# Side-chain swaps in an antibody Fv against a bacterial lipoprotein

The starting design was an antibody Fv modelled against a largely helical surface of the host cell surface-exposed lipoprotein from the Terrabacteria group. All structures and binding outcomes here were predicted by computer, not measured.

Target, possibly a single domain of the protein: MRSIVKRDAQYAVDHCGADWYEQAYKCAKGYMEDNSLSRSELIDQLIYEGYSPEQAIYGVDRVFR

Starting design: VH: QVQLVQSGAEVKKPGSSVKVSCKASGGSISDTSISWVRQAPGQGLEWMGWIIPSVGHVNYAQKFQGRVIITADESSNTAYMELNSLKSEDTAVYYCAKGLTEYIGGGYKLLIPALGIWGQGTMVTVSS VL: DIVLTQTPLSLPVSLGDQASISCRSSQSVVYLRGGNDVHWYLQKPGQSPKLLIYKTSNRFSGVPDRFSGSGSGTDFTLKISRVEAEDLGVYFCSQYSVKSGITFGAGTKLELK

Computed backbone of the complex, before any changes:
Amino acid sequence: MRSIVKRDAQYAVDHCGADWYEQAYKCAKGYMEDNSLSRSELIDQLIYEGYSPEQAIYGVDRVFR
Amino acid sequence: QVQLVQSGAEVKKPGSSVKVSCKASGGSISDTSISWVRQAPGQGLEWMGWIIPSVGHVNYAQKFQGRVIITADESSNTAYMELNSLKSEDTAVYYCAKGLTEYIGGGYKLLIPALGIWGQGTMVTVSS
Amino acid sequence: DIVLTQTPLSLPVSLGDQASISCRSSQSVVYLRGGNDVHWYLQKPGQSPKLLIYKTSNRFSGVPDRFSGSGSGTDFTLKISRVEAEDLGVYFCSQYSVKSGITFGAGTKLELK
């Protein structure tokens, strides 16, 4: 349910003007609050959630800045 | 029609390194992930890591962290796996494999960690 | 690491039999809000593995409809409705999680009685 729900939400957000790069950052930040993930692991987790590699890298690099 | 063709078999001494190539034809390595998986004789499958060539992102299995280097060259449509400090237990067939991309509506694509296209395998034998 | 346990390890059949192979994960494969999916491969002697089923129940291109996958949580199943000679070989399940990467079950050998 999680990945499909996020892809459905991304479709709706794109048609409503939301920024999926910002959403990737928020998702990455949420994962780090609950878990100890490396940069590469966090990127992989976001890609699994349905973010593009570019969005995942952007979001994660803001967390690890 | 995508095919992955790997470099030929190698015989190596303990302590040395091996670099296996994986060339794609009929499609780009840059549209999904490339994984490396090995299989020791008579044994199961063991994932070593992957690369997403479009952005140069890699992740390695913990067991191989520090010994494996996975790279890609988009201009030659070729991925590489280098394994250092070889030991006899590294004797195995090494496969490259291309992950799936699922296209969903609105032009979006989803990278799926299922390995749809496999190379023919490269036997690496480590013996003194 | 997430361990996938396949049962049985050896499955003797007659051609035309229905076959069922189980894959059980040591933890829920729903990890850090990720999806809960298992993938299935067949490896014939001397060949590379071939993908059969991805995301639990989706047949990969060219895979006959006698193959079906199901499952949720920690329990997943591959079924073959009528075994044919080309189906013989070793079946592997796999999962992906961020901490373990891709891991494989030990395999189930489908072989003639």

Residues are numbered sequentially along each chain, not by an antibody convention.

CDR-H2 lay across polar and nonpolar surface. Heavy W50, H57 and N59 hydrogen-bonded to target D44, while heavy I52 and V55 rested on target P53. CDR-H3 reached target I47 through heavy L111 and target Y48 through heavy P113. Light Y96 also met target Y48, light L32 lay against target Y31, N35 and Q45, and light K99 formed a salt bridge with target E41.

Each variant was made from the best design so far, called the parent, and compared with it.

## Heavy V58T, light R33K and light Y96W

Together, these swaps were predicted to strengthen binding greatly. Light Y96 had packed only on target Y48, whereas W96 also covered target D44 and Q45. Light R33 had merely grazed the target, but K33 made a backbone hydrogen bond to target Q45 and lay against E49. Heavy position 58 only brushed target S40, before and after.

The larger indole ring plausibly spanned more of the helix, although no swap was tested alone here. All three were carried forward.

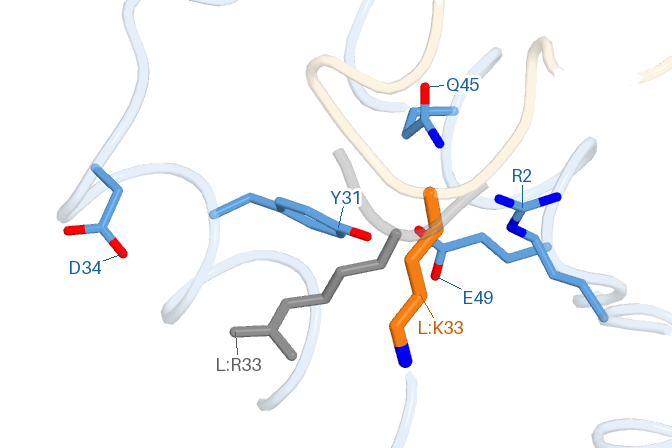
Light R33K, with the old side chain in gray, the new one in orange, and target R2, Y31, D34, Q45 and E49 in blue. Throughout, dashed lines are the polar contacts of just the one model drawn; the discussion ignores those that don't recur across predictions.

## Heavy V55S and light G34P

The predicted effect of this pair was negative, and the parent was kept. Heavy V55 had packed on target P53, E54 and I57, while serine only skimmed P53 and I57. Light P34 gained a backbone hydrogen bond to target Y48, but losses elsewhere included the hydrogen bond from heavy N59 to target S40. A small polar residue may have covered the valine's partly nonpolar site poorly, though proline could also have constrained CDR-L1.

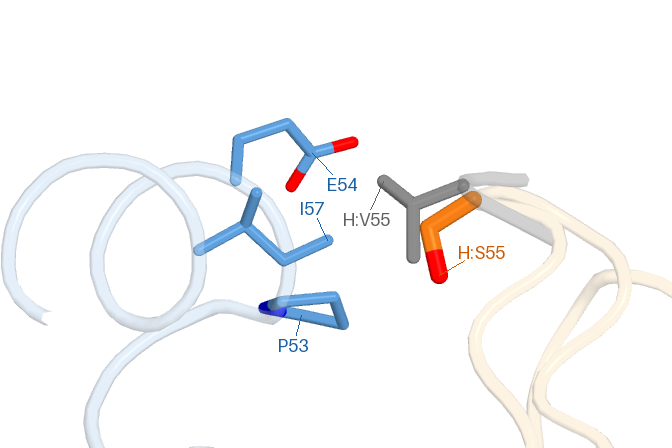
Heavy V55S beside target P53, E54 and I57.

## Light L32F

This swap was predicted to be tolerated, without improving on the parent. Leucine had packed on target Y31 and Q45, whereas phenylalanine barely reached Q45. Light V98 also lost its packing on target Q45, which suggested that these contacts were dispensable.

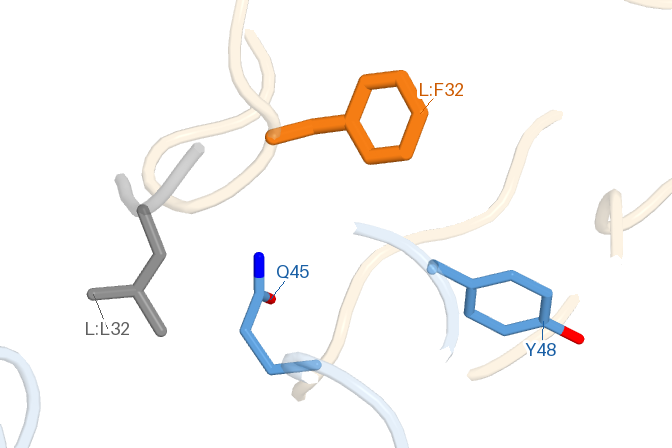
Light L32F near target Q45 and Y48, with the old binder laid onto the new pose.

## Heavy W50L, heavy Y108R and light V98R

The combination was computed to be strongly unfavorable and was discarded. In the parent, heavy W50 had hydrogen-bonded to target D44, heavy Y108 had rested on target Q10, and light V98 had fitted against target L37, E41 and Q45. The variant could not be placed reliably, so its contacts were unknown. Leucine's side chain cannot donate a hydrogen bond, and long, charged arginines may have disturbed packing, but these causes could not be separated.

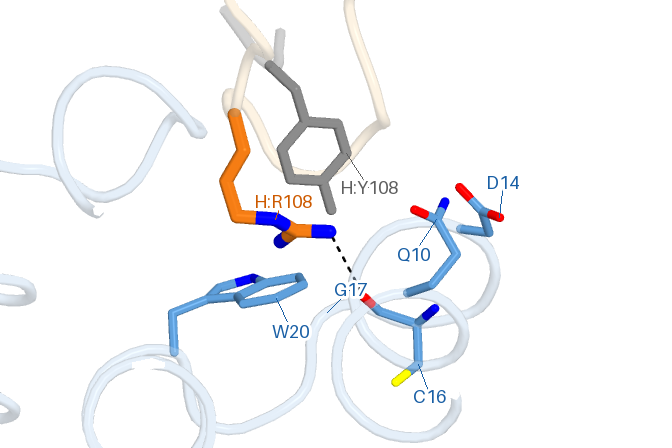
Heavy Y108R with target Q10, D14, C16, G17 and W20.

## Heavy V55N and light K33S

These swaps were predicted to weaken binding severely, so the parent stood. No dependable binding geometry emerged. Heavy V55 had covered target P53, E54 and I57, and light K33 had engaged target Q45 and E49. A polar replacement for heavy V55 had again accompanied a setback, hinting that the site preferred a nonpolar side chain, although another swap was present each time.

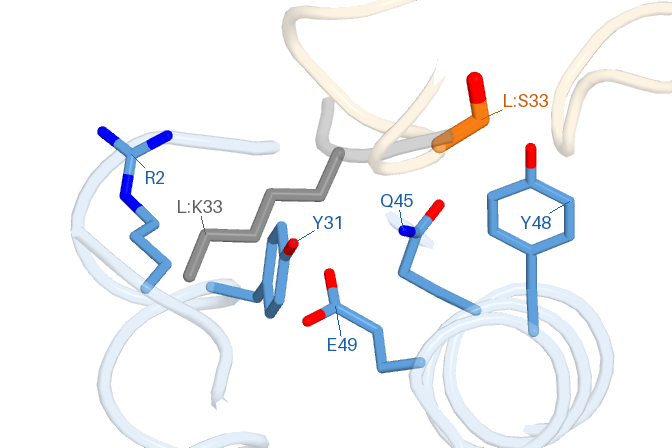
Light K33S with target R2, Y31, Q45, Y48 and E49.

## Heavy L111P

The predicted effect was neutral, and leucine was retained. It had packed on target I47 and P53, while proline packed on I47 and Y48. One nonpolar contact apparently compensated for another.

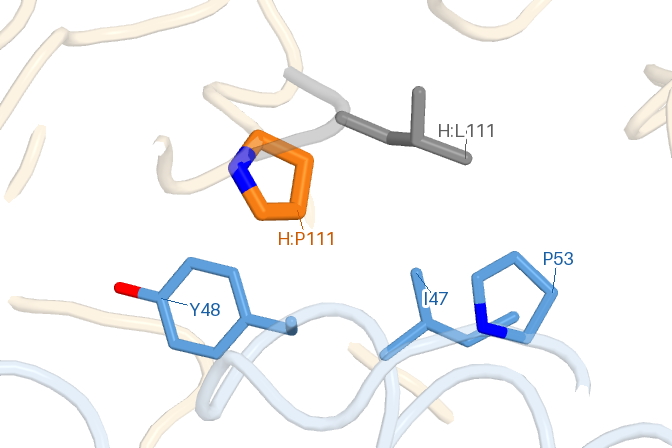
Heavy L111P beside target I47, Y48 and P53.

## Heavy L111F

Phenylalanine at the same position was predicted to be advantageous and entered the parent. Like leucine, it packed on target I47 and P53, while neighboring heavy L110 lost contact with target G50. The contact partners alone did not explain the gain. A broad, flat ring may simply have covered this hydrophobic patch more fully than leucine or proline.

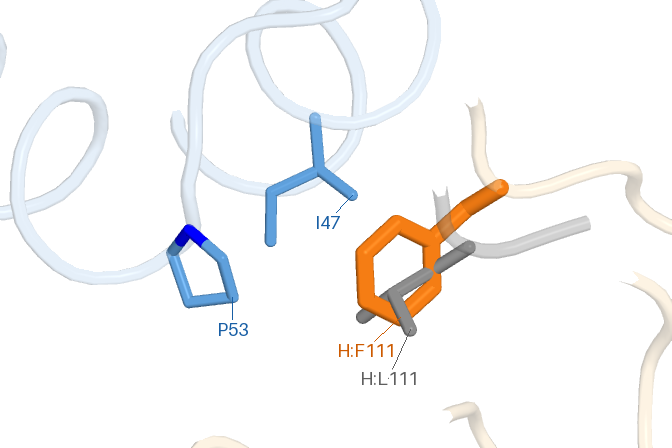
Heavy L111F beside target I47 and P53.

## Light L32D

Predicted binding was essentially unchanged, and the swap was not adopted. Leucine had lain against target Y31 and N35, whereas aspartate found no lasting partner. Light K33 also lost its packing on target E49. Since both an aromatic and an acidic replacement were tolerated, light L32 probably contributed little.

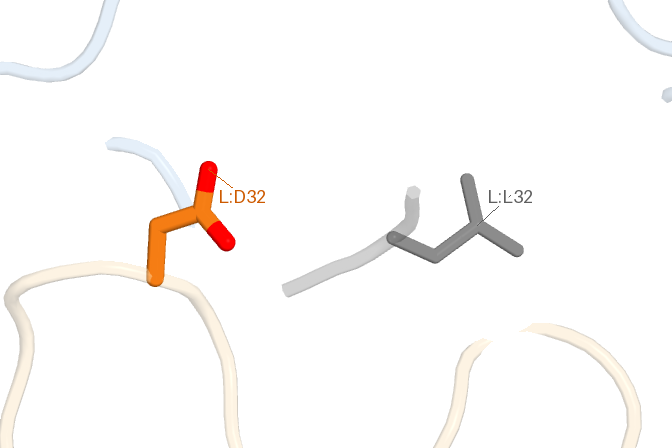
Light L32D, with the old binder laid onto the new pose and no target residue close enough to draw.

## Heavy W50Y and light K33A

This pair was predicted to be tolerated, leaving the parent in place. Heavy Y50 preserved both the hydrogen bond and the packing that tryptophan had made with target D44, so another aromatic donor seemed able to do the same job. Light A33 gave up lysine's packing on target Y48 and E49 for glancing contacts, with no evident net cost.

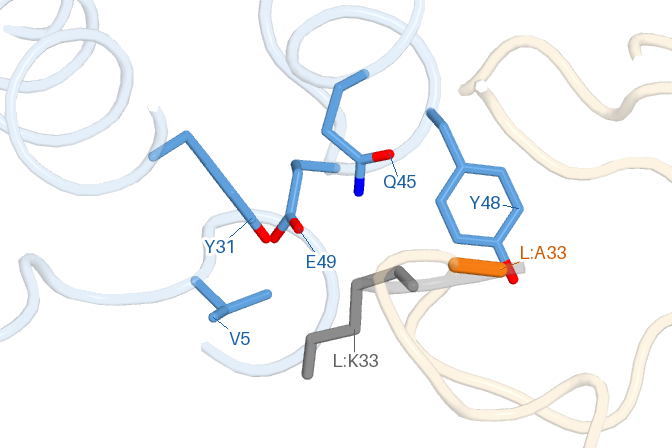
Light K33A with target V5, Y31, Q45, Y48 and E49.

## Light K33W

Tryptophan was computed to be neither favorable nor unfavorable, and lysine stayed. Packing on target Y48 and E49 gave way to faint contact with I4 and E49. The Fv shifted, bringing heavy W50 and F111 onto target Y48 and heavy I52 onto target I47, while light L32 left target Y31. These gains and losses may have cancelled.

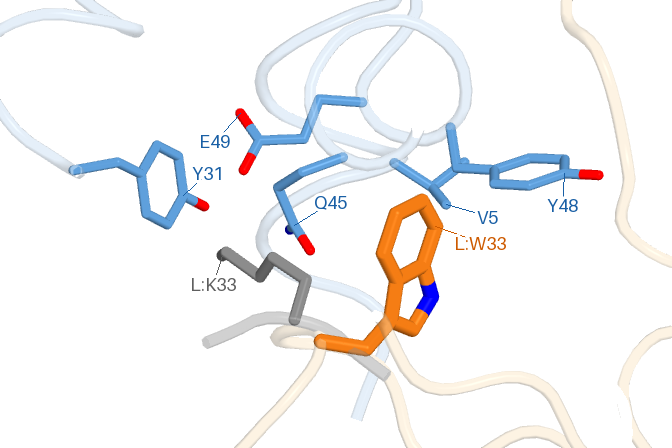
Light K33W with target V5, Y31, Q45, Y48 and E49.

## Heavy F111Y, heavy P113W and light V98A

The three swaps made no appreciable difference to predicted binding, and none was kept. In a shifted pose, heavy Y111 lacked phenylalanine's hold on target I47 and P53, but heavy W113 covered target I47 as well as Y48, the proline's old partner. Light A98 only grazed target E41 and Q45, where valine had packed, and heavy N59 lost its hydrogen bond to target S40. The new tryptophan may have offset these losses.

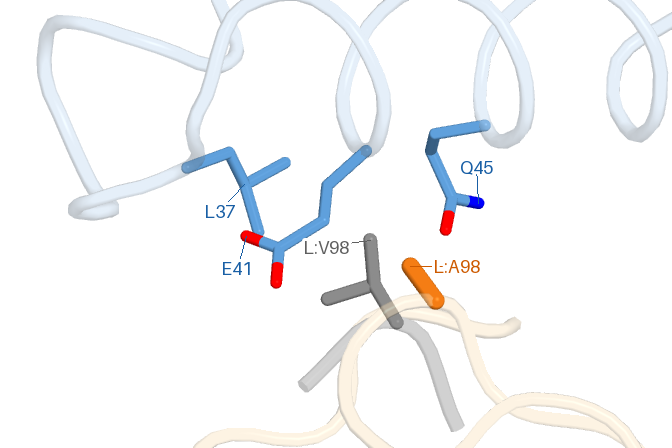
Light V98A beside target L37, E41 and Q45.

## Light Y31I

This variant was computed to be on a par with the parent, which was retained. Light Y31 had only brushed target Y31, and isoleucine made no persistent contact, as might be expected at the edge of an interface. New packing of heavy I104 on target A9 and heavy L110 on target G50 brought no net benefit.

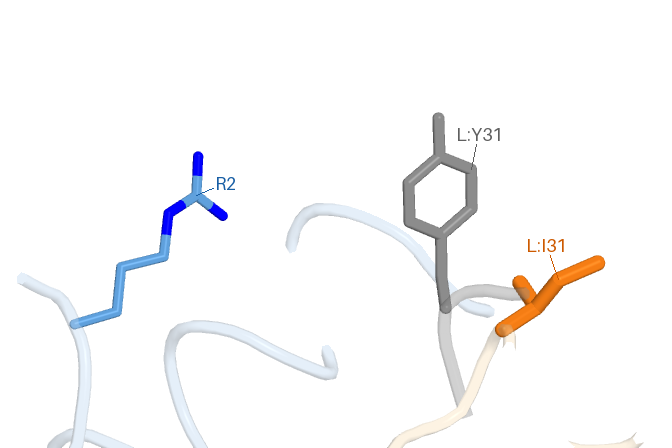
Light Y31I near target R2.

## Heavy I52Y and light Y31G

The predicted effect was positive, and both swaps were carried forward. Heavy I52 had packed only on target P53, while tyrosine spanned I47 and P53. Light G31 remained marginal, near target Y31 and N35. Elsewhere, heavy N59 gained a hydrogen bond to the backbone of target S40, and light L32 reached target L37.

Another aromatic ring on the patch shared with heavy F111 was a plausible cause. Glycine might also have let CDR-L1 settle, so the credit belonged to the pair.

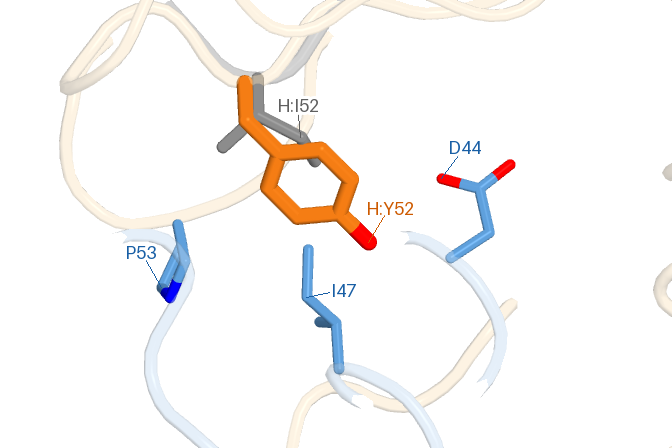
Heavy I52Y beside target D44, I47 and P53.

## Heavy Y103D

The swap had a negligible predicted effect and was set aside. Neither residue held a steady contact with the target, which probably explained why such different chemistry was accepted. Heavy Y108 gained a hydrogen bond to target D14 without changing the outcome.

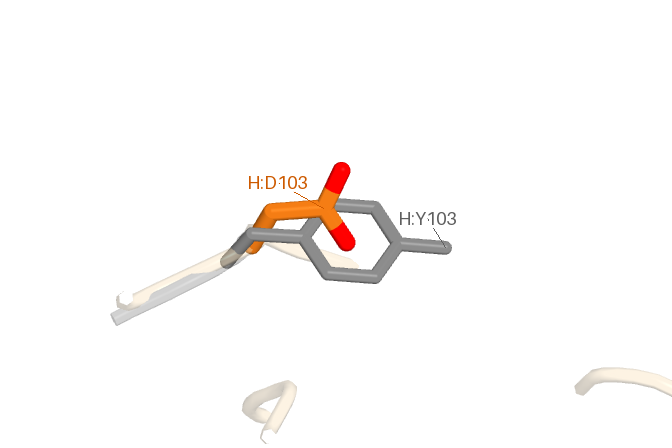
Heavy Y103D, with no target residue near enough to be shown.

## Light V30S, light D37E and light K99Y

This set was predicted to be tolerated but did not displace the parent. Light Y99 still packed on target L37, yet lost lysine's salt bridge to target E41 and its hydrogen bond to the backbone of target S36. Light D37 had scarcely reached target Y48, whereas the longer E37 packed on it, hydrogen-bonded to it and formed a salt bridge with target R7. Light position 30 stayed peripheral. The new polar contacts may have made up for the old.

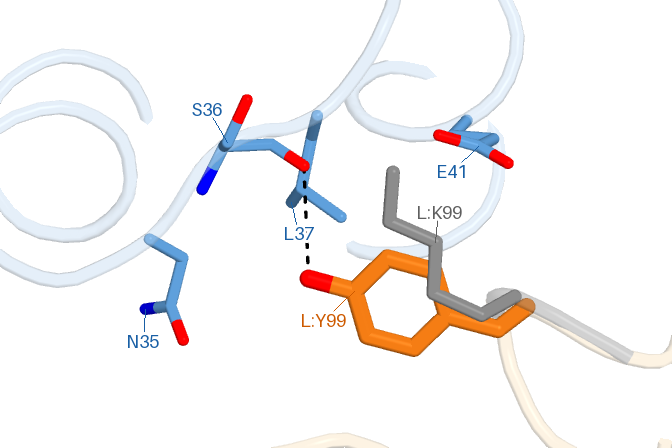
Light K99Y beside target N35, S36, L37 and E41.

## Light K33R

Restoring arginine left predicted binding about level, so lysine remained. Lysine had packed on target Y48, while arginine lay against target V5 and E49 and formed a salt bridge with D8. Their equivalence in this background suggested that the earlier gain owed more to light Y96W or heavy V58T than to light R33K.

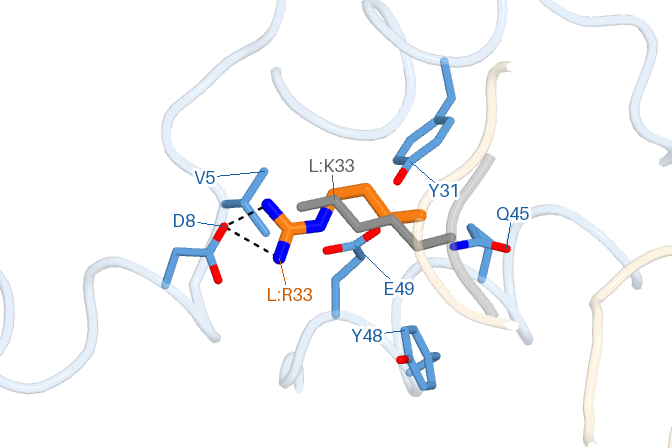
Light K33R with target V5, D8, Y31, Q45, Y48 and E49.

## The resulting design

The best design overall carried heavy I52Y, V58T and L111F with light Y31G, R33K and Y96W. It was predicted to bind far better than the starting design, and its interface was modelled with confidence.

Final design: VH: QVQLVQSGAEVKKPGSSVKVSCKASGGSISDTSISWVRQAPGQGLEWMGWIYPSVGHTNYAQKFQGRVIITADESSNTAYMELNSLKSEDTAVYYCAKGLTEYIGGGYKLFIPALGIWGQGTMVTVSS VL: DIVLTQTPLSLPVSLGDQASISCRSSQSVVGLKGGNDVHWYLQKPGQSPKLLIYKTSNRFSGVPDRFSGSGSGTDFTLKISRVEAEDLGVYFCSQWSVKSGITFGAGTKLELK

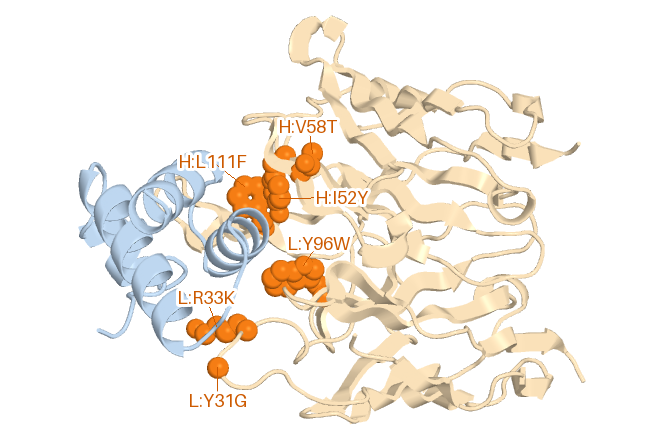
The whole final complex, with the target in pale blue, the binder in pale orange and the side chains that differ from the start as orange spheres.

## What the target wants from a binder

The predictions favored aromatic coverage of the target surface around D44, I47, Y48 and P53. Heavy F111 and Y52 shared target I47 and P53, while light W96 spanned target D44, Q45 and Y48. Of these, only heavy F111 was shown to help as a single swap.

Beside those rings, the favored designs kept hydrogen-bonding side chains at heavy 50, 57 and 59 facing target D44, with tryptophan or tyrosine at heavy 50. They also kept a compact, nonpolar valine at heavy 55. Light K99 paired with target E41, although its loss was tolerated when another salt bridge appeared. Light 32 and 33 and heavy 103 accepted very different side chains.

The predictions argued against polar residues at heavy 55, and against removing the donor at heavy 50 while placing arginines at heavy 108 and light 98, though both warnings came from combined swaps. Overall, they favored filling the hydrophobic patch at target I47 and P53 while preserving the hydrogen bonds to target D44.